Researcher: The target is a PA2169 family four-helix-bundle protein from Betaproteobacteria, possibly just one domain of it, and the binder is a 65-residue minibinder.

Target sequence: MDSQDVIATLRQLSENCRDGEQGLGGCAARASHPQLRQLFERHAGERHQAAAELQAAIRALGGQPEPGGSVAGAALCGLPALQGMPGGDSDLALLEACERGGDLALARYRRALSQDLPPAVRVLLQRQCDGAQRSHDQVRTLRDQARAAQAI

Starting binder: DPIEVLEALLKIVERLQRKLFNANDSDDDEDIEENLALYFRLKRIKRLIKKIIKYLRDKDDDDDD

Predicted complex (target, then binder):
């Protein structure tokens, strides 16, 4: 890949991370359980940090990062499905939305990692992907527990 | 009386849920996940206890008839 193709890939991932941050922030605002809110806030912080690292990588390659996240991307993380819901949004519904968002995030990292990336960029994206996988596994575990509680 | 025992157990479970719900900030990711998992398990146990109480009350009504 040439430098412009690498920069475009990093811009896409950076935008997706910012959108994930906003979506997770929306989930945190709706969570009933304080520690679920704390978990979502922490995951939002991880997405924020990932975006910042991607923007730094873009600058190191001689590019300029795109400003801010996309409102449309926040919608793709399942946030609109939660907007306008009664204040009694179930924590299960939030976990299901965040699980879907995690699936999308991992798919985007894997698509980027399938390309011929410079070694330093590959290391960065692999580390971020591994972190996103760990966060996704936490959400899936809790989603499964919340489902089991509802299934009774 | 088994219903009275189950109602006492239900109060204990509800007290534990309130403790987990009111647990304050933790910087440890594993503690948060463990507490939330336990909270959801207690929620499941509470629903099971309520179902058993309902079953026993329905059975007692049938036996009295």
């Amino acid at each position: 890949m040439d430098s412009q193709d690498v920069i475009a890939t990093l811009r896409q991932l950076s935008e997706n991370c910012r959108d994930g941050e906003q979506g997770l922030g929306g989930c945190a605002a709706r969570a009933s359980h304080p520690q679920l809110r704390q978990l979502f806030e922490r995951h939002a912080g991880e997405r924020h940090q990932a975006a910042a690292e991607l923007q730094a990588a873009i600058r190191a390659l001689g590019g300029q990062p795109e400003p801010g996240g996309s409102v449309a991307g926040a919608a793709l993380c399942g946030l609109p499905a939660l907007q306008g819901m009664p204040g009694g949004d179930s924590d299960l519904a939030l976990l299901e939305a965040c699980e879907r968002g995690g699936d999308l995030a991992l798919a985007r990292y894997r698509r980027a990692l399938s390309q011929d990336l410079p070694p330093a960029v590959r290391v960065l994206l692999q580390r971020q992907c591994d972190g996103a996988q760990r966060s996704h596994d936490q959400v899936r575990t809790l989603r499964d527990q919340a489902r089991a509680a509802q299934a009774i | 009386d088994p219903i009275e025992v189950l109602e006492a157990l239900l109060k204990i479970v509800e007290r534990l849920q309130r403790k987990l719900f009111n647990a304050n900030d933790s910087d440890d990711d594993e503690d948060i996940e463990e507490n939330l998992a336990l909270y959801f398990r207690l929620k499941r146990i509470k629903r099971l206890i309520k179902k058993i109480i309902k079953y026993l009350r329905d059975k007692d009504d049938d036996d009295d008839d």

Where does the binder sit?

Modeller: On a mostly helical surface, taking in target residues from Ser32 to Glu46, Leu95, and a stretch from Gln138 to Ile152. The binder's second helix supplies most contacts, with help from Phe21 on its first helix and from the connecting loop. The structures, and every verdict on binding, are computed rather than measured. Each variant is built on and compared with the best design so far, the template.

Researcher: Is Phe21Tyr+Leu36Arg+Phe40Thr harmful or helpful to the complex?

Modeller: Harmful, the predictions say. In the starting binder, Phe21 rests on target Ser32, His33 and Pro34, Leu36 on target His33, Gln35, Leu36 and Leu142, and Phe40 on target Leu95, Gln145 and Ala146. The variant has no reliable docked position, so its contacts are unknown. Putting a charge among leucines and removing a ring are plausible costs.

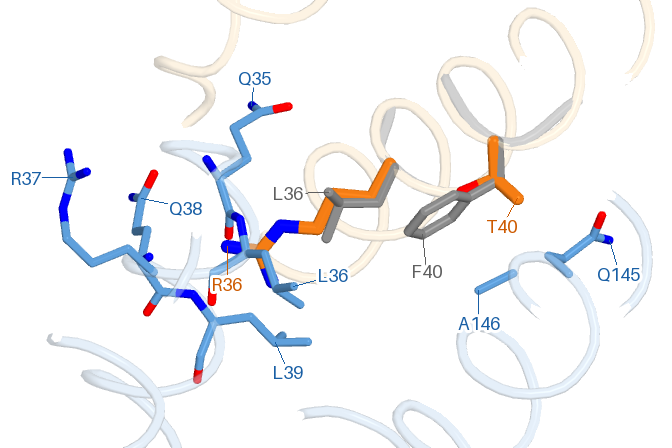
Leu36Arg and Phe40Thr, laid onto the earlier pose near target Leu36, Gln145 and Ala146, with old side chains gray, new ones orange and target residues blue. Here and below, any dashes link polar atoms that lie close in one sampled model; only those that persist from model to model count as bonds in the text.

Researcher: Is Phe40Tyr+Arg44Phe better, worse or the same as the template?

Modeller: Predicted to be better, and it becomes the template. Binder Tyr40 keeps the old ring's contacts and adds target Leu142. Binder Phe44 lies on target Ala148, Ala149 and Ile152 as the arginine did, but a ring probably suits those nonpolar side chains better than a charge. Either mutation could be responsible.

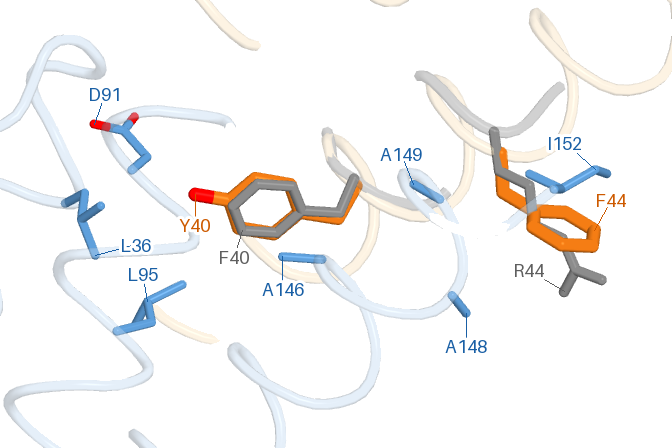
Phe40Tyr and Arg44Phe with target Leu95, Ala146, Ala148, Ala149 and Ile152.

Researcher: Is complex formation favoured or disfavoured by Leu20Lys+Tyr39Asn?

Modeller: Disfavoured, by prediction. Binder Leu20 only grazes target His33 and Gln35, and lysine there finds no lasting partner. Binder Tyr39 lies against target His33, which the shorter asparagine scarcely reaches. Binder Phe21 and Lys43 also let go of target Ser32 and Ala149, respectively.

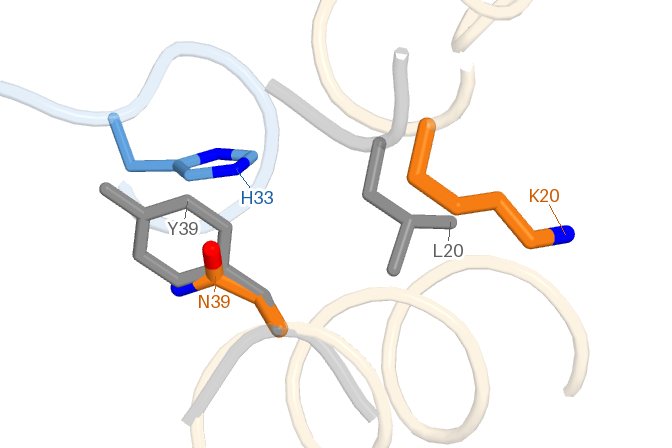
Tyr39Asn and Leu20Lys around target His33.

Researcher: Does Ala37Ser+Lys43Leu harm or help?

Modeller: It is expected to help, and both mutations join the template. Binder Ala37 hardly meets target Leu142 and Gln145, whereas serine's hydroxyl hydrogen-bonds to Gln145. Binder Leu43 takes over lysine's contact with target Ala149, plausibly a better match for a methyl group. Binder Leu36 also gains target Leu39.

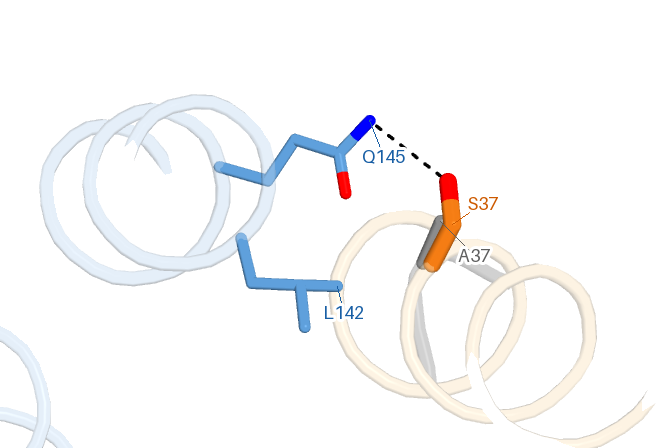
Ala37Ser beside target Leu142 and Gln145.

Researcher: How does Asn24Thr+Asp29Glu+Glu33Val compare with the template?

Modeller: Better in the predictions, so all three are kept. Binder Glu29 loses aspartate's salt bridge to target Arg42 and nears the like-charged target Glu46, but it still lies against Arg42, reaches target Leu39 and hydrogen-bonds to target Gln138. Binder Val33 gives up glutamate's hydrogen bond to Gln138 while touching both that residue and Leu39. The binder's loop residue 24 stays peripheral. Covering Leu39 may outweigh the lost salt bridge.

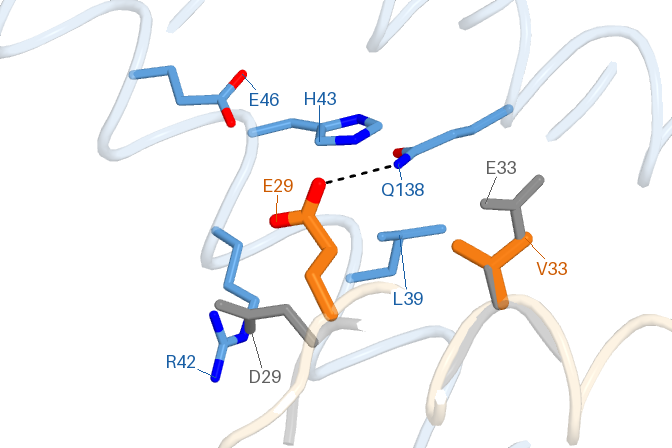
Asp29Glu and Glu33Val with target Leu39, Arg42, Glu46 and Gln138.

Researcher: Does Phe21Ser+Leu43Ser+Lys51Tyr favour or disfavour the complex?

Modeller: It strongly disfavours the modelled complex. Binder Ser21 only brushes target His33 and Pro34, Ser43 hardly reaches target Ala149, and Tyr51 loses lysine's hold on target Ile152. The serines seem too small to replace the nonpolar surface removed.

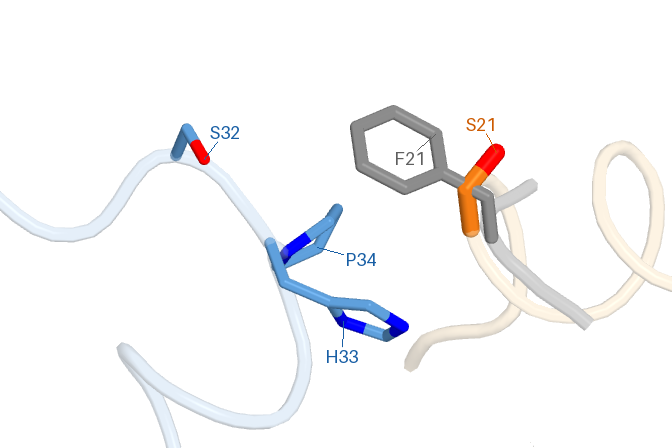
Phe21Ser beside target Ser32, His33 and Pro34.

Researcher: Is Phe21Met+Leu48Gln harmful or helpful?

Modeller: Harmful, as computed. Binder Met21 keeps target His33 and Pro34 but loses Ser32, perhaps for want of a broad, flat ring. Polar Gln48 on the binder largely gives up leucine's contact with target Ile152, and binder Phe44 loses that residue too.

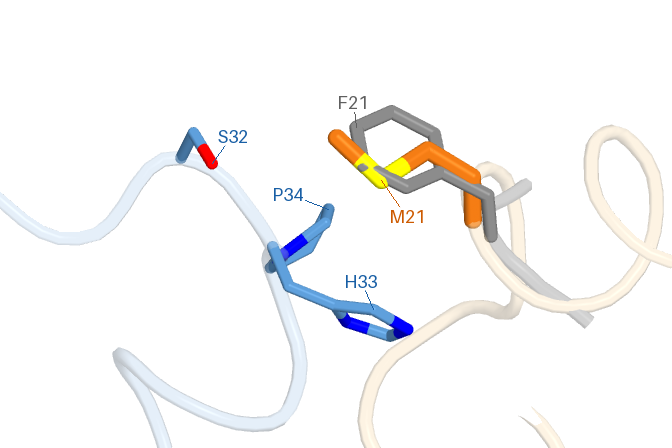
Phe21Met next to target Ser32, His33 and Pro34.

Researcher: Is Asp25Ser+Arg47Phe better, worse or the same?

Modeller: Predicted to be worse. Binder Arg47 hydrogen-bonds to target Gln150 and the backbone of Ala149, while lying on Ala149 and Ile152. Phenylalanine cannot make those bonds and retains only Ile152. In the binder's loop, Ser25 has much less contact with target Gln38 than aspartate does.

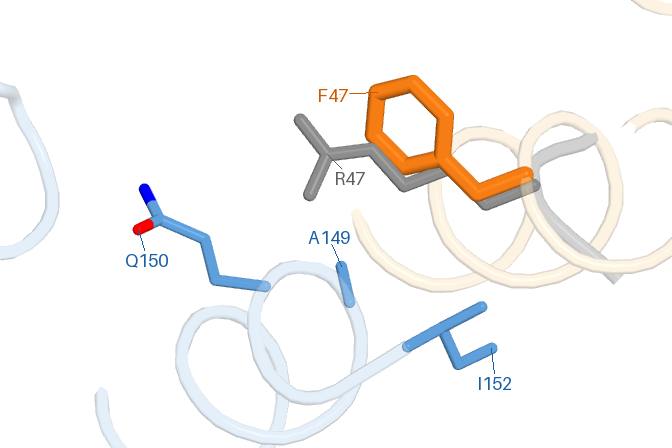
Arg47Phe with target Ala149, Gln150 and Ile152.

Researcher: Is the complex favoured by Asp28Trp+Ser37Asn?

Modeller: The prediction is that it is disfavoured. The binder's loop residue 28 only skims target Arg42 either way, so the large ring adds little contact. Binder Asn37 touches target Gln145 without serine's hydrogen bond, suggesting that the bond depends on geometry as well as polarity.

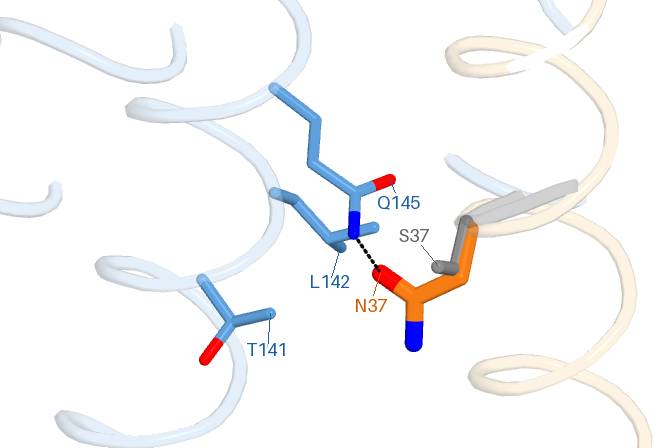
Ser37Asn near target Thr141, Leu142 and Gln145.

Researcher: Does Tyr39Phe+Arg47Tyr+Leu48Ile help or harm?

Modeller: It does great harm to predicted binding. Binder Phe39 still meets target His33. Binder Tyr47 touches target Ala151 and Ile152 but lacks arginine's hydrogen bonds. Binder Ile48, Phe44 and Lys51 all lose Ile152, so the damage probably lies around the target's C-terminus.

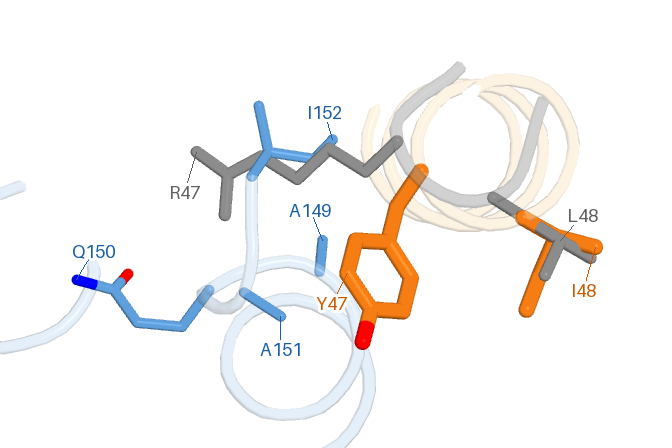
Arg47Tyr and Leu48Ile with target Ala149, Gln150, Ala151 and Ile152.

Researcher: Where does Leu20Tyr+Asn35Val+Leu36Gly stand against the template?

Modeller: Far worse, by prediction. Binder Tyr20 remains marginal, and Val35 sits closer against target Gln35. Binder Gly36, however, has no side chain to fill leucine's place among target His33, Gln35, Leu36, Leu39 and Leu142, and glycine tends to destabilise helices. That is the likeliest cause. New hydrogen bonds from binder Tyr40 to target His33 and Asp91 do not rescue the variant.

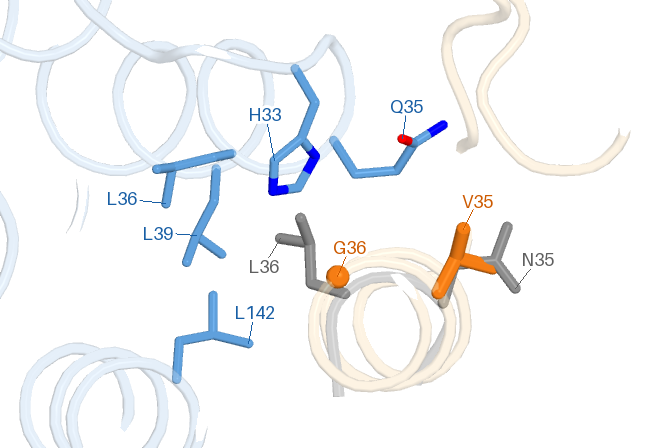
Leu36Gly and Asn35Val with target His33, Gln35, Leu36, Leu39 and Leu142.

Researcher: Is complex formation favoured or disfavoured by Glu29Tyr+Phe44Leu?

Modeller: Disfavoured in the model. Binder Tyr29 keeps glutamate's partners, avoids the like charge of target Glu46 and adds a hydrogen bond to target His43. But binder Leu44 loses target Ala148, binder Asp25 and Ser26 release target Gln38, and binder Val33 leaves target Leu39. A gain at one position can come with losses around it.

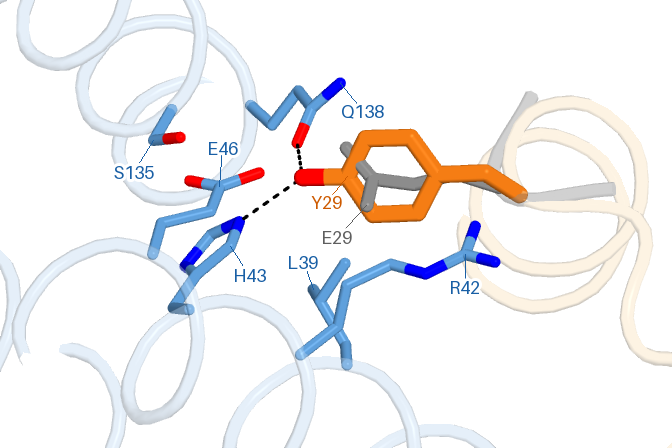
Glu29Tyr among target Leu39, Arg42, His43, Glu46 and Gln138.

Researcher: Is Phe21His+Ile32Val+Phe44Asn helpful or harmful?

Modeller: Very harmful, according to the predictions. Binder His21 retains only target His33. Binder Val32 keeps target Gln35 but falls short of Gln38 and Arg42, which isoleucine reaches. Binder Asn44 holds only target Ala149, and binder Leu48 and Lys51 lose target Ile152. Smaller side chains apparently thin the interface throughout.

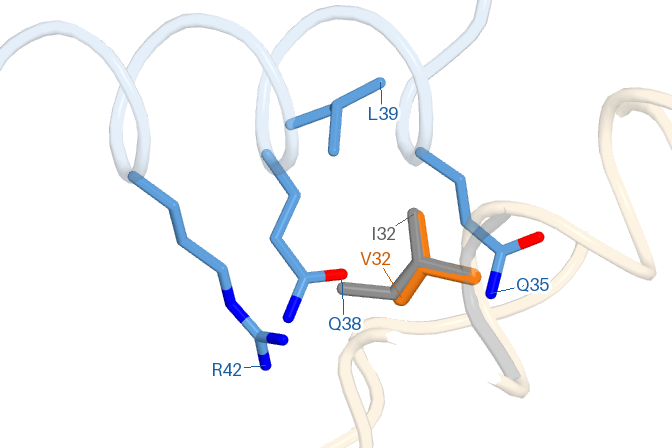
Ile32Val with target Gln35, Gln38, Leu39 and Arg42.

Researcher: Is Glu29Lys+Tyr39Phe+Phe44Asn better, worse or the same?

Modeller: Expected to be far worse. Binder Lys29 leaves target Arg42 but forms a salt bridge with target Glu46 and hydrogen bonds to Ser135 and Gln138. Binder Phe39 keeps target His33. Binder Asn44 again drops target Ala148 and Ile152, making it the main suspect, although it never appears alone.

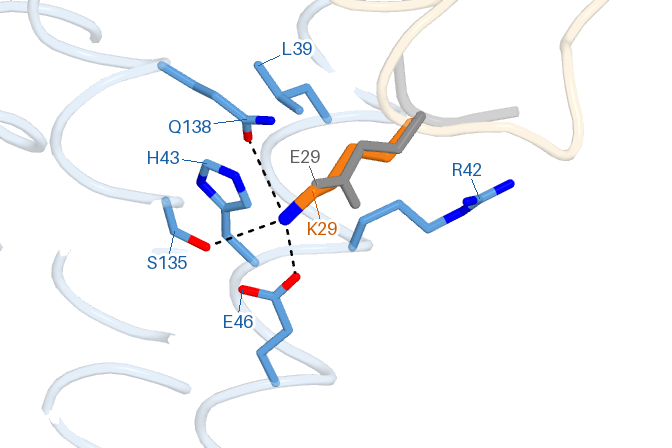
Glu29Lys with target Arg42, Glu46, Ser135 and Gln138.

Researcher: Does Asp27Pro+Phe44Tyr favour or disfavour the complex?

Modeller: Neither; predicted binding is about the same, and the template stays. The binder's loop residue 27 hydrogen-bonds to target Arg42 through its backbone, and proline preserves that. Binder Tyr44 covers target Ala148, Ala149 and Ile152 as phenylalanine does, which suggests the ring is what matters.

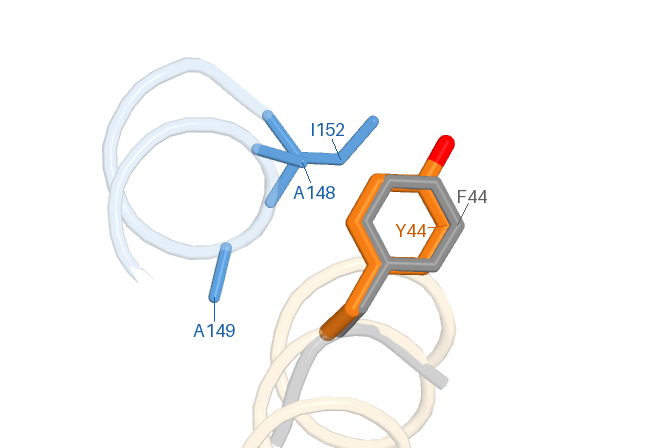
Phe44Tyr against target Ala148, Ala149 and Ile152.

Researcher: Is Val33Ser+Leu36Tyr+Tyr40Met harmful or helpful?

Modeller: Severely harmful, as modelled. Binder Ser33 loses target Leu39. Binder Tyr36, despite its size, loses target Gln35 and Leu39, so shape may count for more than bulk there. Binder Met40 keeps target Ala146 but gives up Leu95, Leu142 and Gln145.

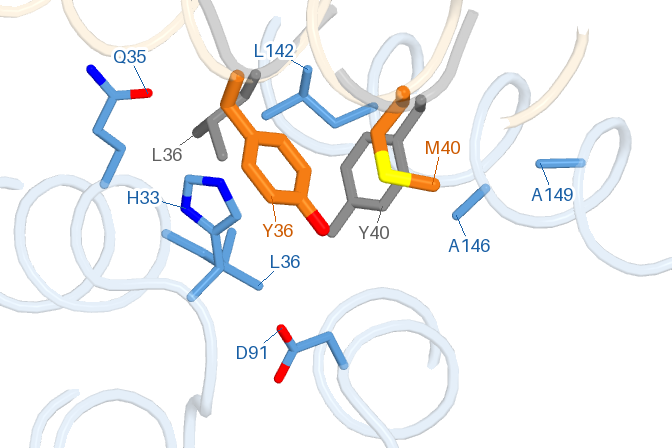
Leu36Tyr and Tyr40Met with target His33, Gln35, Leu36, Leu142 and Ala146.

Researcher: How does Ala23Thr+Lys51Arg compare with the template?

Modeller: About the same by prediction, so neither mutation is kept. Thr23 in the binder's loop rests on target Gln35, which alanine only grazes. Binder Arg51 keeps lysine's contact with target Ile152 and adds a hydrogen bond to its backbone. The contacts do not explain why these additions bring no clear gain.

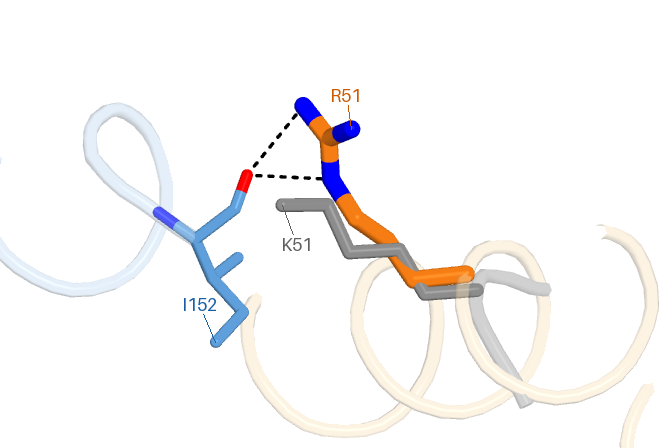
Lys51Arg beside target Ile152.

Researcher: Which design is best overall?

Modeller: The one carrying Asn24Thr+Asp29Glu+Glu33Val+Ala37Ser+Phe40Tyr+Lys43Leu+Arg44Phe. It is predicted to bind far better than the start, with a confidently modelled interface.

Final binder: DPIEVLEALLKIVERLQRKLFNATDSDDEEDIVENLSLYYRLLFIKRLIKKIIKYLRDKDDDDDD

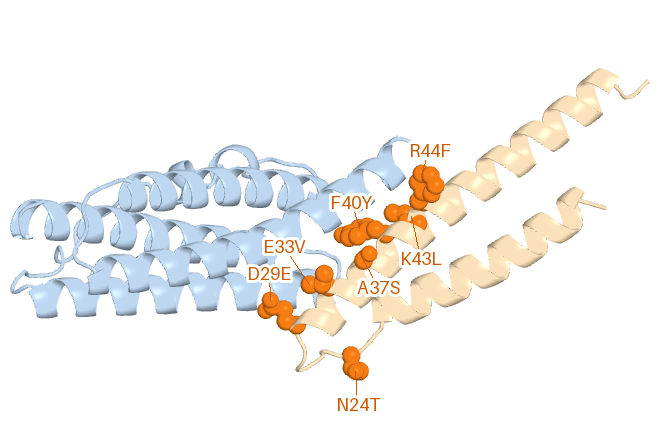
The final complex, with the target pale blue, the binder pale orange and side chains that differ from the start as orange spheres.

Researcher: What does this target want from a binder?

Modeller: The predictions favour a largely nonpolar helical face with a few well-placed polar groups, though the mutations come in groups and each position's role is inferred. At the centre, they favour binder Leu36 among the target's leucines, Ile32 against target Gln35, Gln38 and Arg42, and Val33 with Glu29 over target Leu39. Rings suit binder position 21 on target Ser32, His33 and Pro34, position 39 on His33, position 40 on Leu95 and Leu142, and position 44 on Ala148, Ala149 and Ile152. Binder Leu43 and Leu48 complete the cover of Ala149 and Ile152, with lysine or arginine at 51.

For hydrogen bonds, they favour binder Ser37 to target Gln145, binder Arg47 to target Gln150 and the Ala149 backbone, and the binder's loop backbone to target Gln38 and Arg42. They argue against shrinking the nonpolar side chains or making them polar, replacing binder Leu36 or Arg47, and giving up close packing for an extra salt bridge or hydrogen bond.